The target is bovine nuclear nucleic acid-binding protein C1D.

Target sequence: MAGEGINEDYPVEIHEYLSTFENSIGAVDEMLKTMMSVSRNELLQKLDPLEQAKVDLVSAYTLNSMFWVYLATQGVNPKEHPVKQELERIRVYMNRVKEITDKKKAGKLDRGAASRFVKNALWEPKPKNASKVANKGKSKN

Starting minibinder: DKAIKREAIRENRKSLRKLRRFLEKELKNIKESDDEDDEIKKQKIKDVEKMIKMVKELEEMLEEEEKELQ

Folding the sequences together gives this model.
């Protein structure tokens, strides 16, 4: 009985959030205050625009994830709330930024890394392994 | 690179605005609920209000980053 519901699709991290949600709010608040104590000019000078985008996306992902955990503590299924779409949208864009970063590295110099990446994609040709077509695409693989 | 960062800022602001709306709606529902104990209701309001503040602070930071791209 209990084993069936517990193992369904809930990661252990969500259970820990349910038990420590109020402490997690405080920790995230302190993290944001620390980030805001750094001069924005210093941040811009130390990070290129793609790295800045990654930091912002992670921060937005974290806040949406906290709302996800809040919904779970209230007995709402977060998978049925629009916050799921927001988390998916952020994750898609994080992947897009990563792909652009990887292409710039490959275009510059690292042909070995690009070749290795292509070989990995060819090594898993099964239909549900559509790594390059994670967004909607043509063939299903 | 600046075009990609600008697009990321727009997507994050869109998501945070929606999140703030979700939180504000939840806050209203909590305040209008009559079937919860006053202490539980007070704790929920405190938590949701803190989350709203955190979202607003990140929105302000992103707005400043967008101005720097101008």
């Amino acid at each position: 009985m209990a084993g069936e519901g517990i193992n369904e699709d809930y990661p252990v991290e969500i259970h820990e959030y349910l038990s420590t949600f109020e402490n997690s709010i405080g920790a995230v608040d302190e993290m944001l205050k620390t980030m805001m104590s750094v001069s924005r000019n210093e941040l811009l000078q130390k990070l290129d625009p793609l790295e800045q985008a990654k930091v912002d996306l992670v921060s937005a992902y974290t806040l949406n994830s906290m709302f996800w955990v809040y919904l779970a503590t209230q007995g709402v299924n977060p998978k049925e709330h629009p916050v799921k779409q927001e988390l998916e949208r952020i994750r898609v864009y994080m992947n897009r930024v990563k792909e652009i970063t990887d292409k710039k590295k490959a275009g510059k110099l690292d042909r070995g890394a690009a070749s290795r990446f292509v070989k990995n994609a060819l090594w898993e040709p099964k239909p549900k392994n559509a790594s390059k077509v994670a967004n909607k695409g043509k063939s299903k693989n | 690179d600046k075009a990609i960062k600008r697009e990321a800022i727009r997507e994050n602001r869109k998501s945070l605005r929606k999140l703030r709306r979700f939180l504000e709606k939840e806050l209203k529902n909590i305040k209008e609920s009559d079937d919860e104990d006053d202490e539980i209701k007070k704790q929920k309001i405190k938590d949701v209000e803190k989350m709203i503040k955190m979202v607003k602070e990140l929105e302000e930071m992103l707005e400043e980053e967008e101005k720097e791209l101008q």

All structures and binding outcomes here are computed predictions; none comes from an experiment.

## Variant 1: position 14

The first mutation is K to W at position 14, in the binder's first helix, where the lysine sits near the like-charged target residue R89. Predicted affinity is essentially unchanged, and the starting design remains the incumbent. The tryptophan rests against R89, but binder E7 loses its salt bridge to target R96, so gains and losses may cancel.

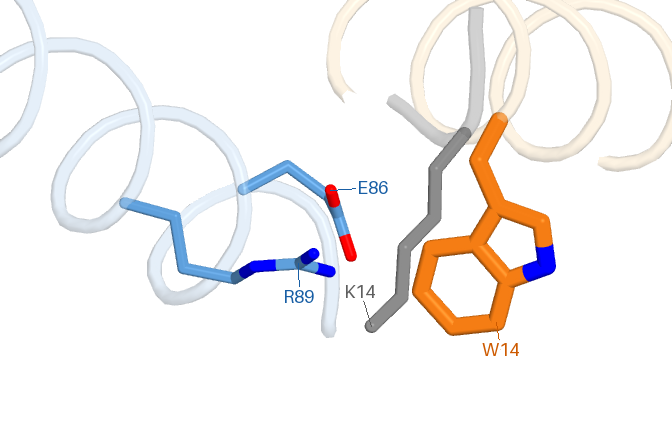
K to W at position 14 beside target E86 and R89, with the old side chain gray, the new one orange and target residues blue. Here and below, any dashes link polar atoms that lie close in one sampled model; the text counts only contacts that most of the models share.

## Variant 2: position 5

Next is K to L at position 5, whose lysine touches target P49 and hydrogen-bonds to Q52. The mutation is expected to enhance affinity, and this variant becomes the incumbent. Leucine keeps contact with both residues and adds target A53, while binder E65 picks up a hydrogen bond to Q52. A nonpolar side chain probably suits this proline and alanine surface better than a charged one.

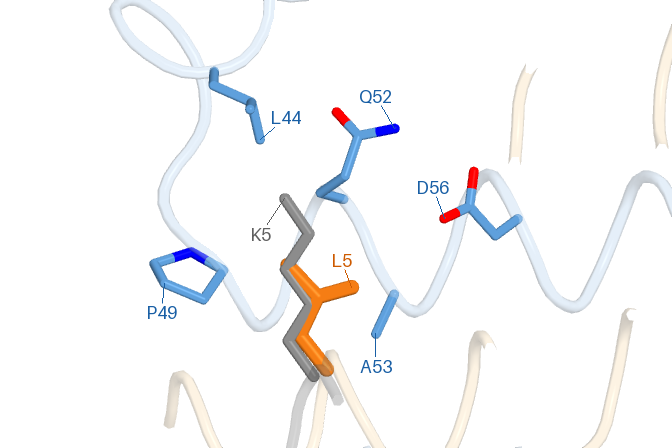
K to L at position 5, with target L44, P49, Q52, A53 and D56.

## Variant 3: position 11

E to K at position 11 replaces a first-helix glutamate that pairs with target R89 and lies against Y93. The result is a large predicted loss. The binder can no longer be placed reliably on the target, plausibly because an attraction to R89 has become a repulsion.

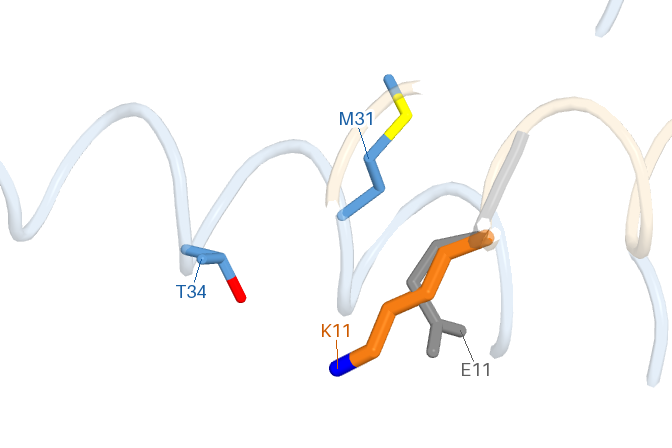
E to K at position 11, with the earlier binder superimposed on the new pose and target M31 and T34 drawn.

## Variant 4: position 5

L to R at position 5 changes the leucine lying against target P49, Q52 and A53. The modelled interaction gets much weaker. Arginine keeps those neighbours and even forms a salt bridge with target D56, but it also approaches the positive R40. Since leucine outperforms both lysine and arginine, this site seems to disfavor positive charge.

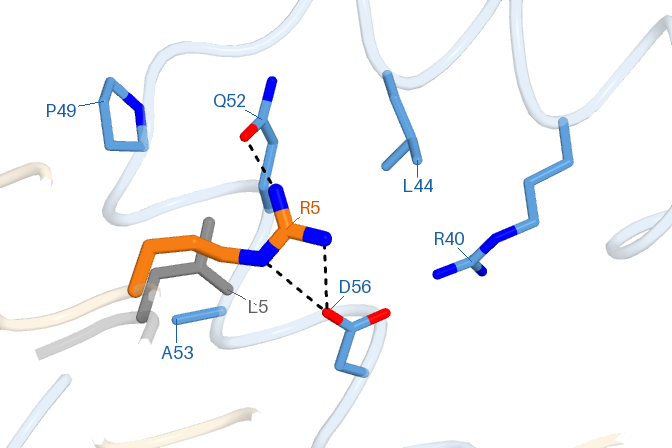
L to R at position 5, among target R40, L44, P49, Q52, A53 and D56.

## Variant 5: positions 15 and 61

This variant combines S to H at position 15 with M to W at position 61, on the second helix. The serine hydrogen-bonds to target N64 and E86, and the methionine touches M35, M36 and R40. Together, the mutations are expected to reduce affinity. Histidine keeps the bond to target E86 and meets R89 and I90 but gives up N64, while tryptophan adds L43. The missing hydrogen bond or the extra bulk could be responsible, and neither mutation can be singled out.

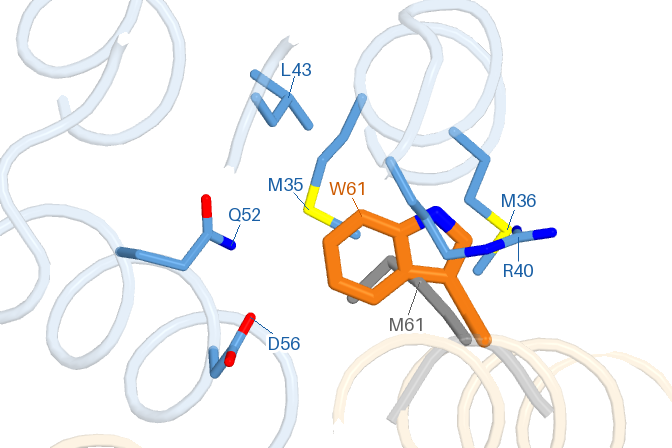
M to W at position 61, with target M35, M36, R40, L43, Q52 and D56.

## Variant 6: positions 1 and 54

D to T at position 1 comes with M to W at position 54. The terminal aspartate touches target P49 and L50 and pairs with K104; the methionine sits among target V28, D29, L32, L63 and M66. The outcome is a predicted loss. Threonine only grazes target I100, whereas tryptophan retains the methionine's neighbours and adds I25. Losing the terminal salt bridge may be costly, or the large ring may fit poorly.

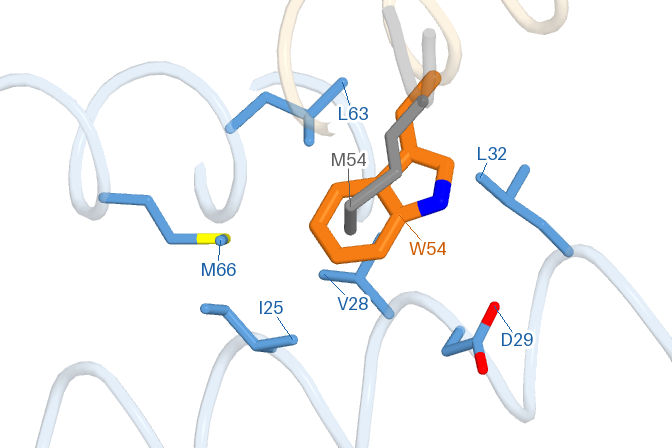
M to W at position 54, with target I25, V28, D29, L32, L63 and M66.

## Variant 7: positions 11 and 12

Here the mutations are E to F at position 11 and N to M at position 12. The glutamate engages target R89 and Y93, while the asparagine hydrogen-bonds to the backbone of target D56 and touches L57 and A60. Predicted affinity falls sharply, and no dependable binding arrangement emerges. Neither nonpolar replacement can reproduce the original polar bonds, a likely cause, though their separate effects are unknown.

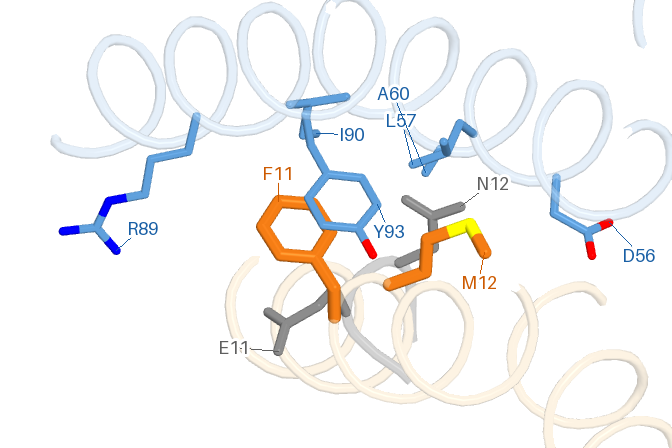
E to F at position 11 and N to M at position 12, with target D56, L57, A60, R89, I90 and Y93.

## Variant 8: position 65

E to Q at position 65 neutralizes a glutamate that pairs with target R40 and hydrogen-bonds to Q52, but also lies near the negative D56. The modelled interaction probably gets weaker. Glutamine hydrogen-bonds to target S39 and D56 and touches L43. That may not repay the loss of salt bridges, both here and between binder D1 and target K104.

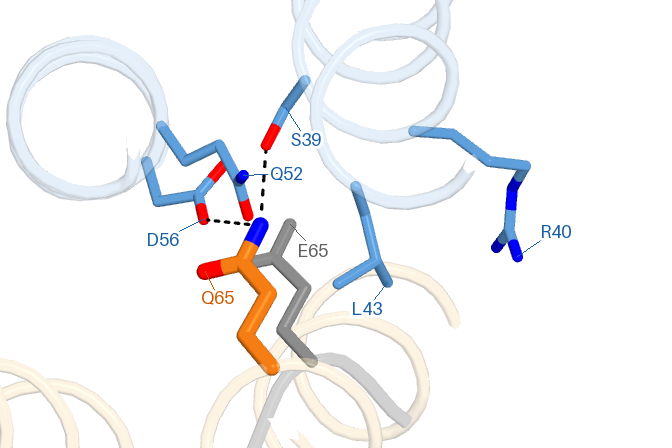
E to Q at position 65, with target S39, R40, L43, Q52 and D56.

## Variant 9: position 61

M to Y at position 61 puts an aromatic ring where methionine meets target M35, M36 and R40. There is a slight predicted gain, and the tyrosine joins L5 in the incumbent. It touches the same residues, while binder M54 gains contact with target I25. The ring may cover this surface a little more snugly.

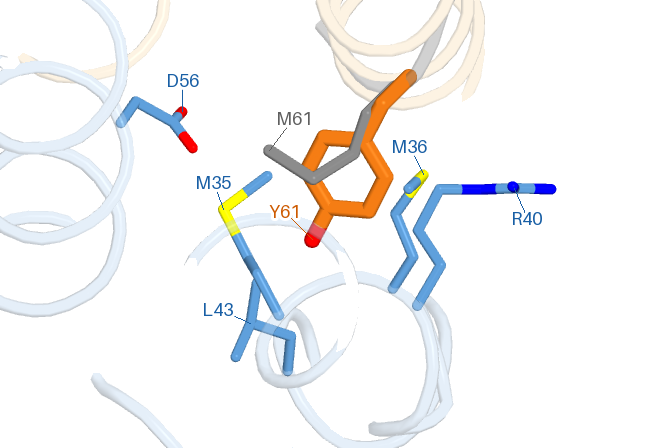
M to Y at position 61, with target M35, M36, R40, L43 and D56.

## Variant 10: position 43

Q to Y at position 43 replaces a second-helix glutamine that hydrogen-bonds to target E22. Expected affinity stays about level, so the incumbent stands. The tyrosine finds no lasting partner on the target, suggesting that the original hydrogen bond contributes little.

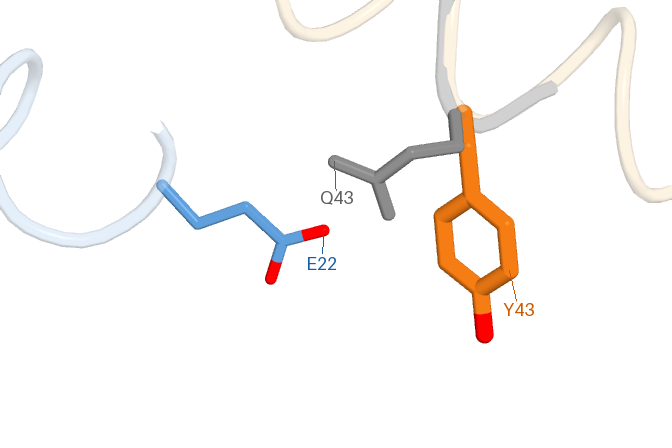
Q to Y at position 43, with target E22.

## Variant 11: position 7

E to P at position 7 swaps out a glutamate that leans on target Y93 and hydrogen-bonds to it. The modelled interaction is about as strong as before, and the mutation is not kept. Proline still touches Y93, without the hydrogen bond. It often disrupts helices, but may be tolerated this near the start of one.

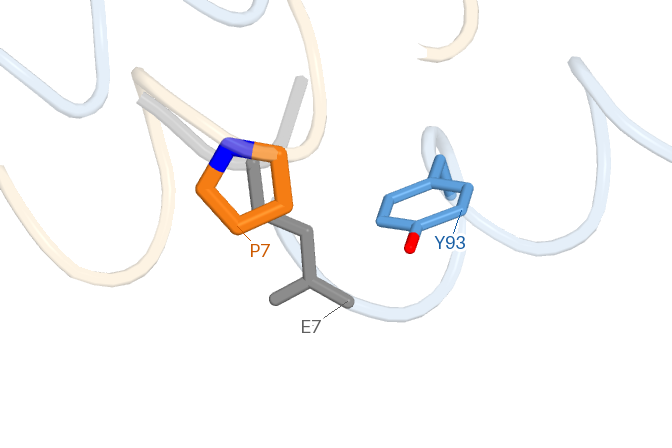
E to P at position 7, with target Y93.

## Variant 12: positions 22 and 44

F to E at position 22 is paired with K to L at position 44. The phenylalanine nestles among target F67, H81, P82 and V83, and the lysine hydrogen-bonds to target Q74. This combination is expected to reduce affinity greatly, and it leaves the binder's placement uncertain. Pressing a carboxylate against a largely nonpolar patch is probably expensive, though the pair alone cannot establish that.

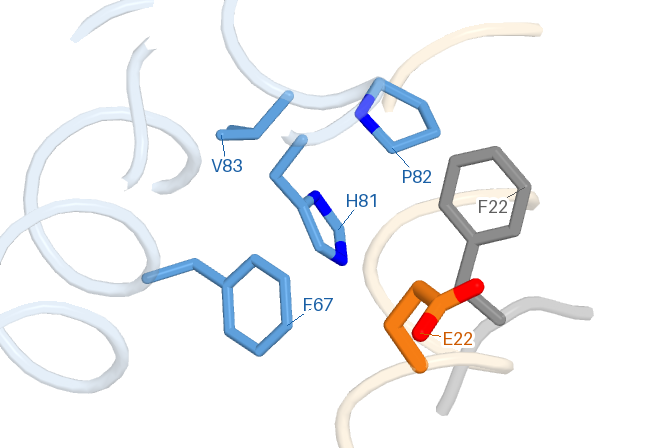
F to E at position 22, with target F67, H81, P82 and V83.

## Variant 13: position 44

Now K to L at position 44 is made alone, again replacing the partner of target Q74. A predicted loss follows, milder than for the pair. Leucine touches target L18 instead, and binder M51 loses contact with target Y70. The bond to Q74 therefore seems useful, and the comparison suggests that the glutamate at position 22 does further harm.

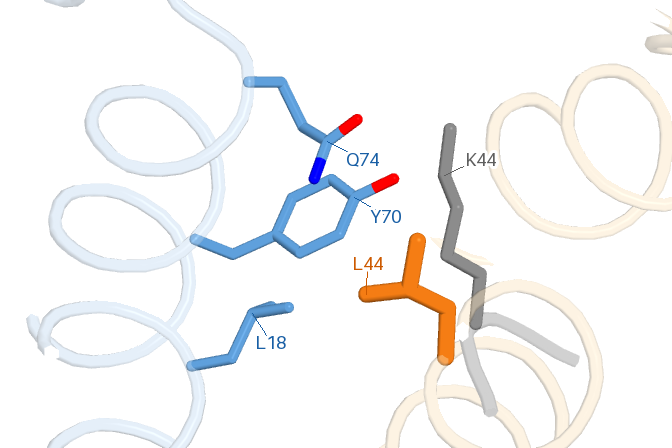
K to L at position 44, with target L18, Y70 and Q74.

## Variant 14: positions 47 and 58

D to I at position 47 accompanies L to K at position 58, both on the second helix. The aspartate touches target I25 and sits near the like-charged E22; the leucine rests on target S59 and L63. The modelled interaction gets stronger, making this the incumbent.

Isoleucine lies against target L18, F21 and E22. Lysine keeps the leucine's neighbours, reaches target M36, hydrogen-bonds to S59 and forms a salt bridge with D56. Binder I40 and Q43 also gain contacts around target H15. Relieving a repulsion and adding a charge pair could both help, but the credit cannot be divided.

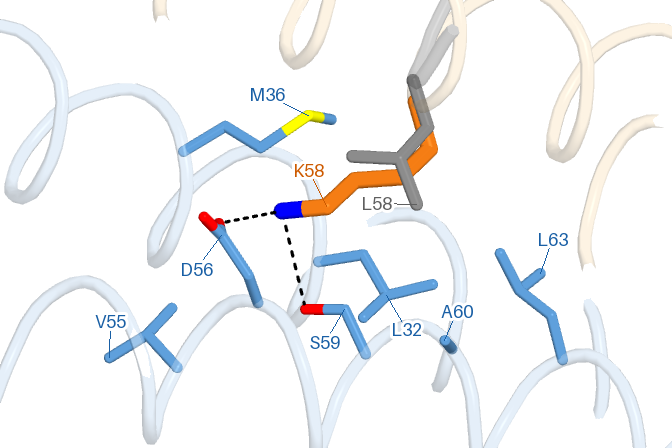
L to K at position 58, with target L32, M36, V55, D56, S59, A60 and L63.

## What the predictions favor

The best design carries L5, I47, K58 and Y61. Its interface is modelled with confidence, and it shows a large predicted gain over the start.

Final sequence: DKAILREAIRENRKSLRKLRRFLEKELKNIKESDDEDDEIKKQKIKIVEKMIKMVKEKEEYLEEEEKELQ

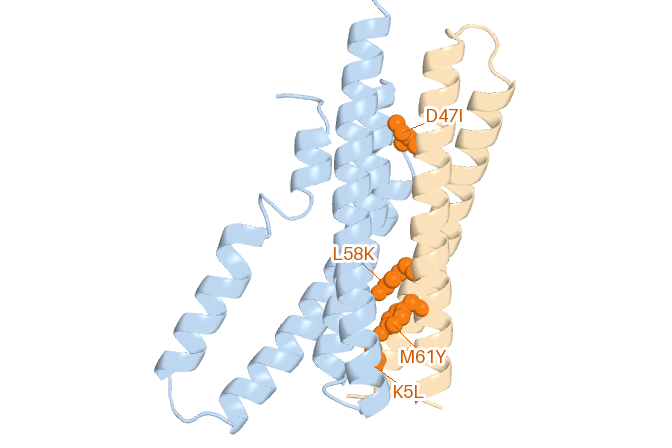
The final complex, with the target pale blue, the binder pale orange and side chains that differ from the start as orange spheres.

The predictions favor two helices that meet C1D's nonpolar patches in kind. That means leucine at binder position 5 against target P49 and A53, phenylalanine at 22 against F67 and P82, and, by a small margin, tyrosine at 61 beside M36 and R40. Binder L19, M51 and M54 cover the target's central L63, M66 and F67, although none is tested alone. Isoleucine at 47 and lysine at 58 are favored as a pair.

Polar partners appear to matter too, especially binder E11 with target R89 and binder K44 with target Q74. Less direct or less certain evidence supports keeping binder D1, N12, S15 and E65, while positions 7, 14 and 43 tolerate the replacements tried. The predictions argue against positive charge at 5 or 11, an acid at 22, and trading the hydrogen bond at 44 for a nonpolar contact.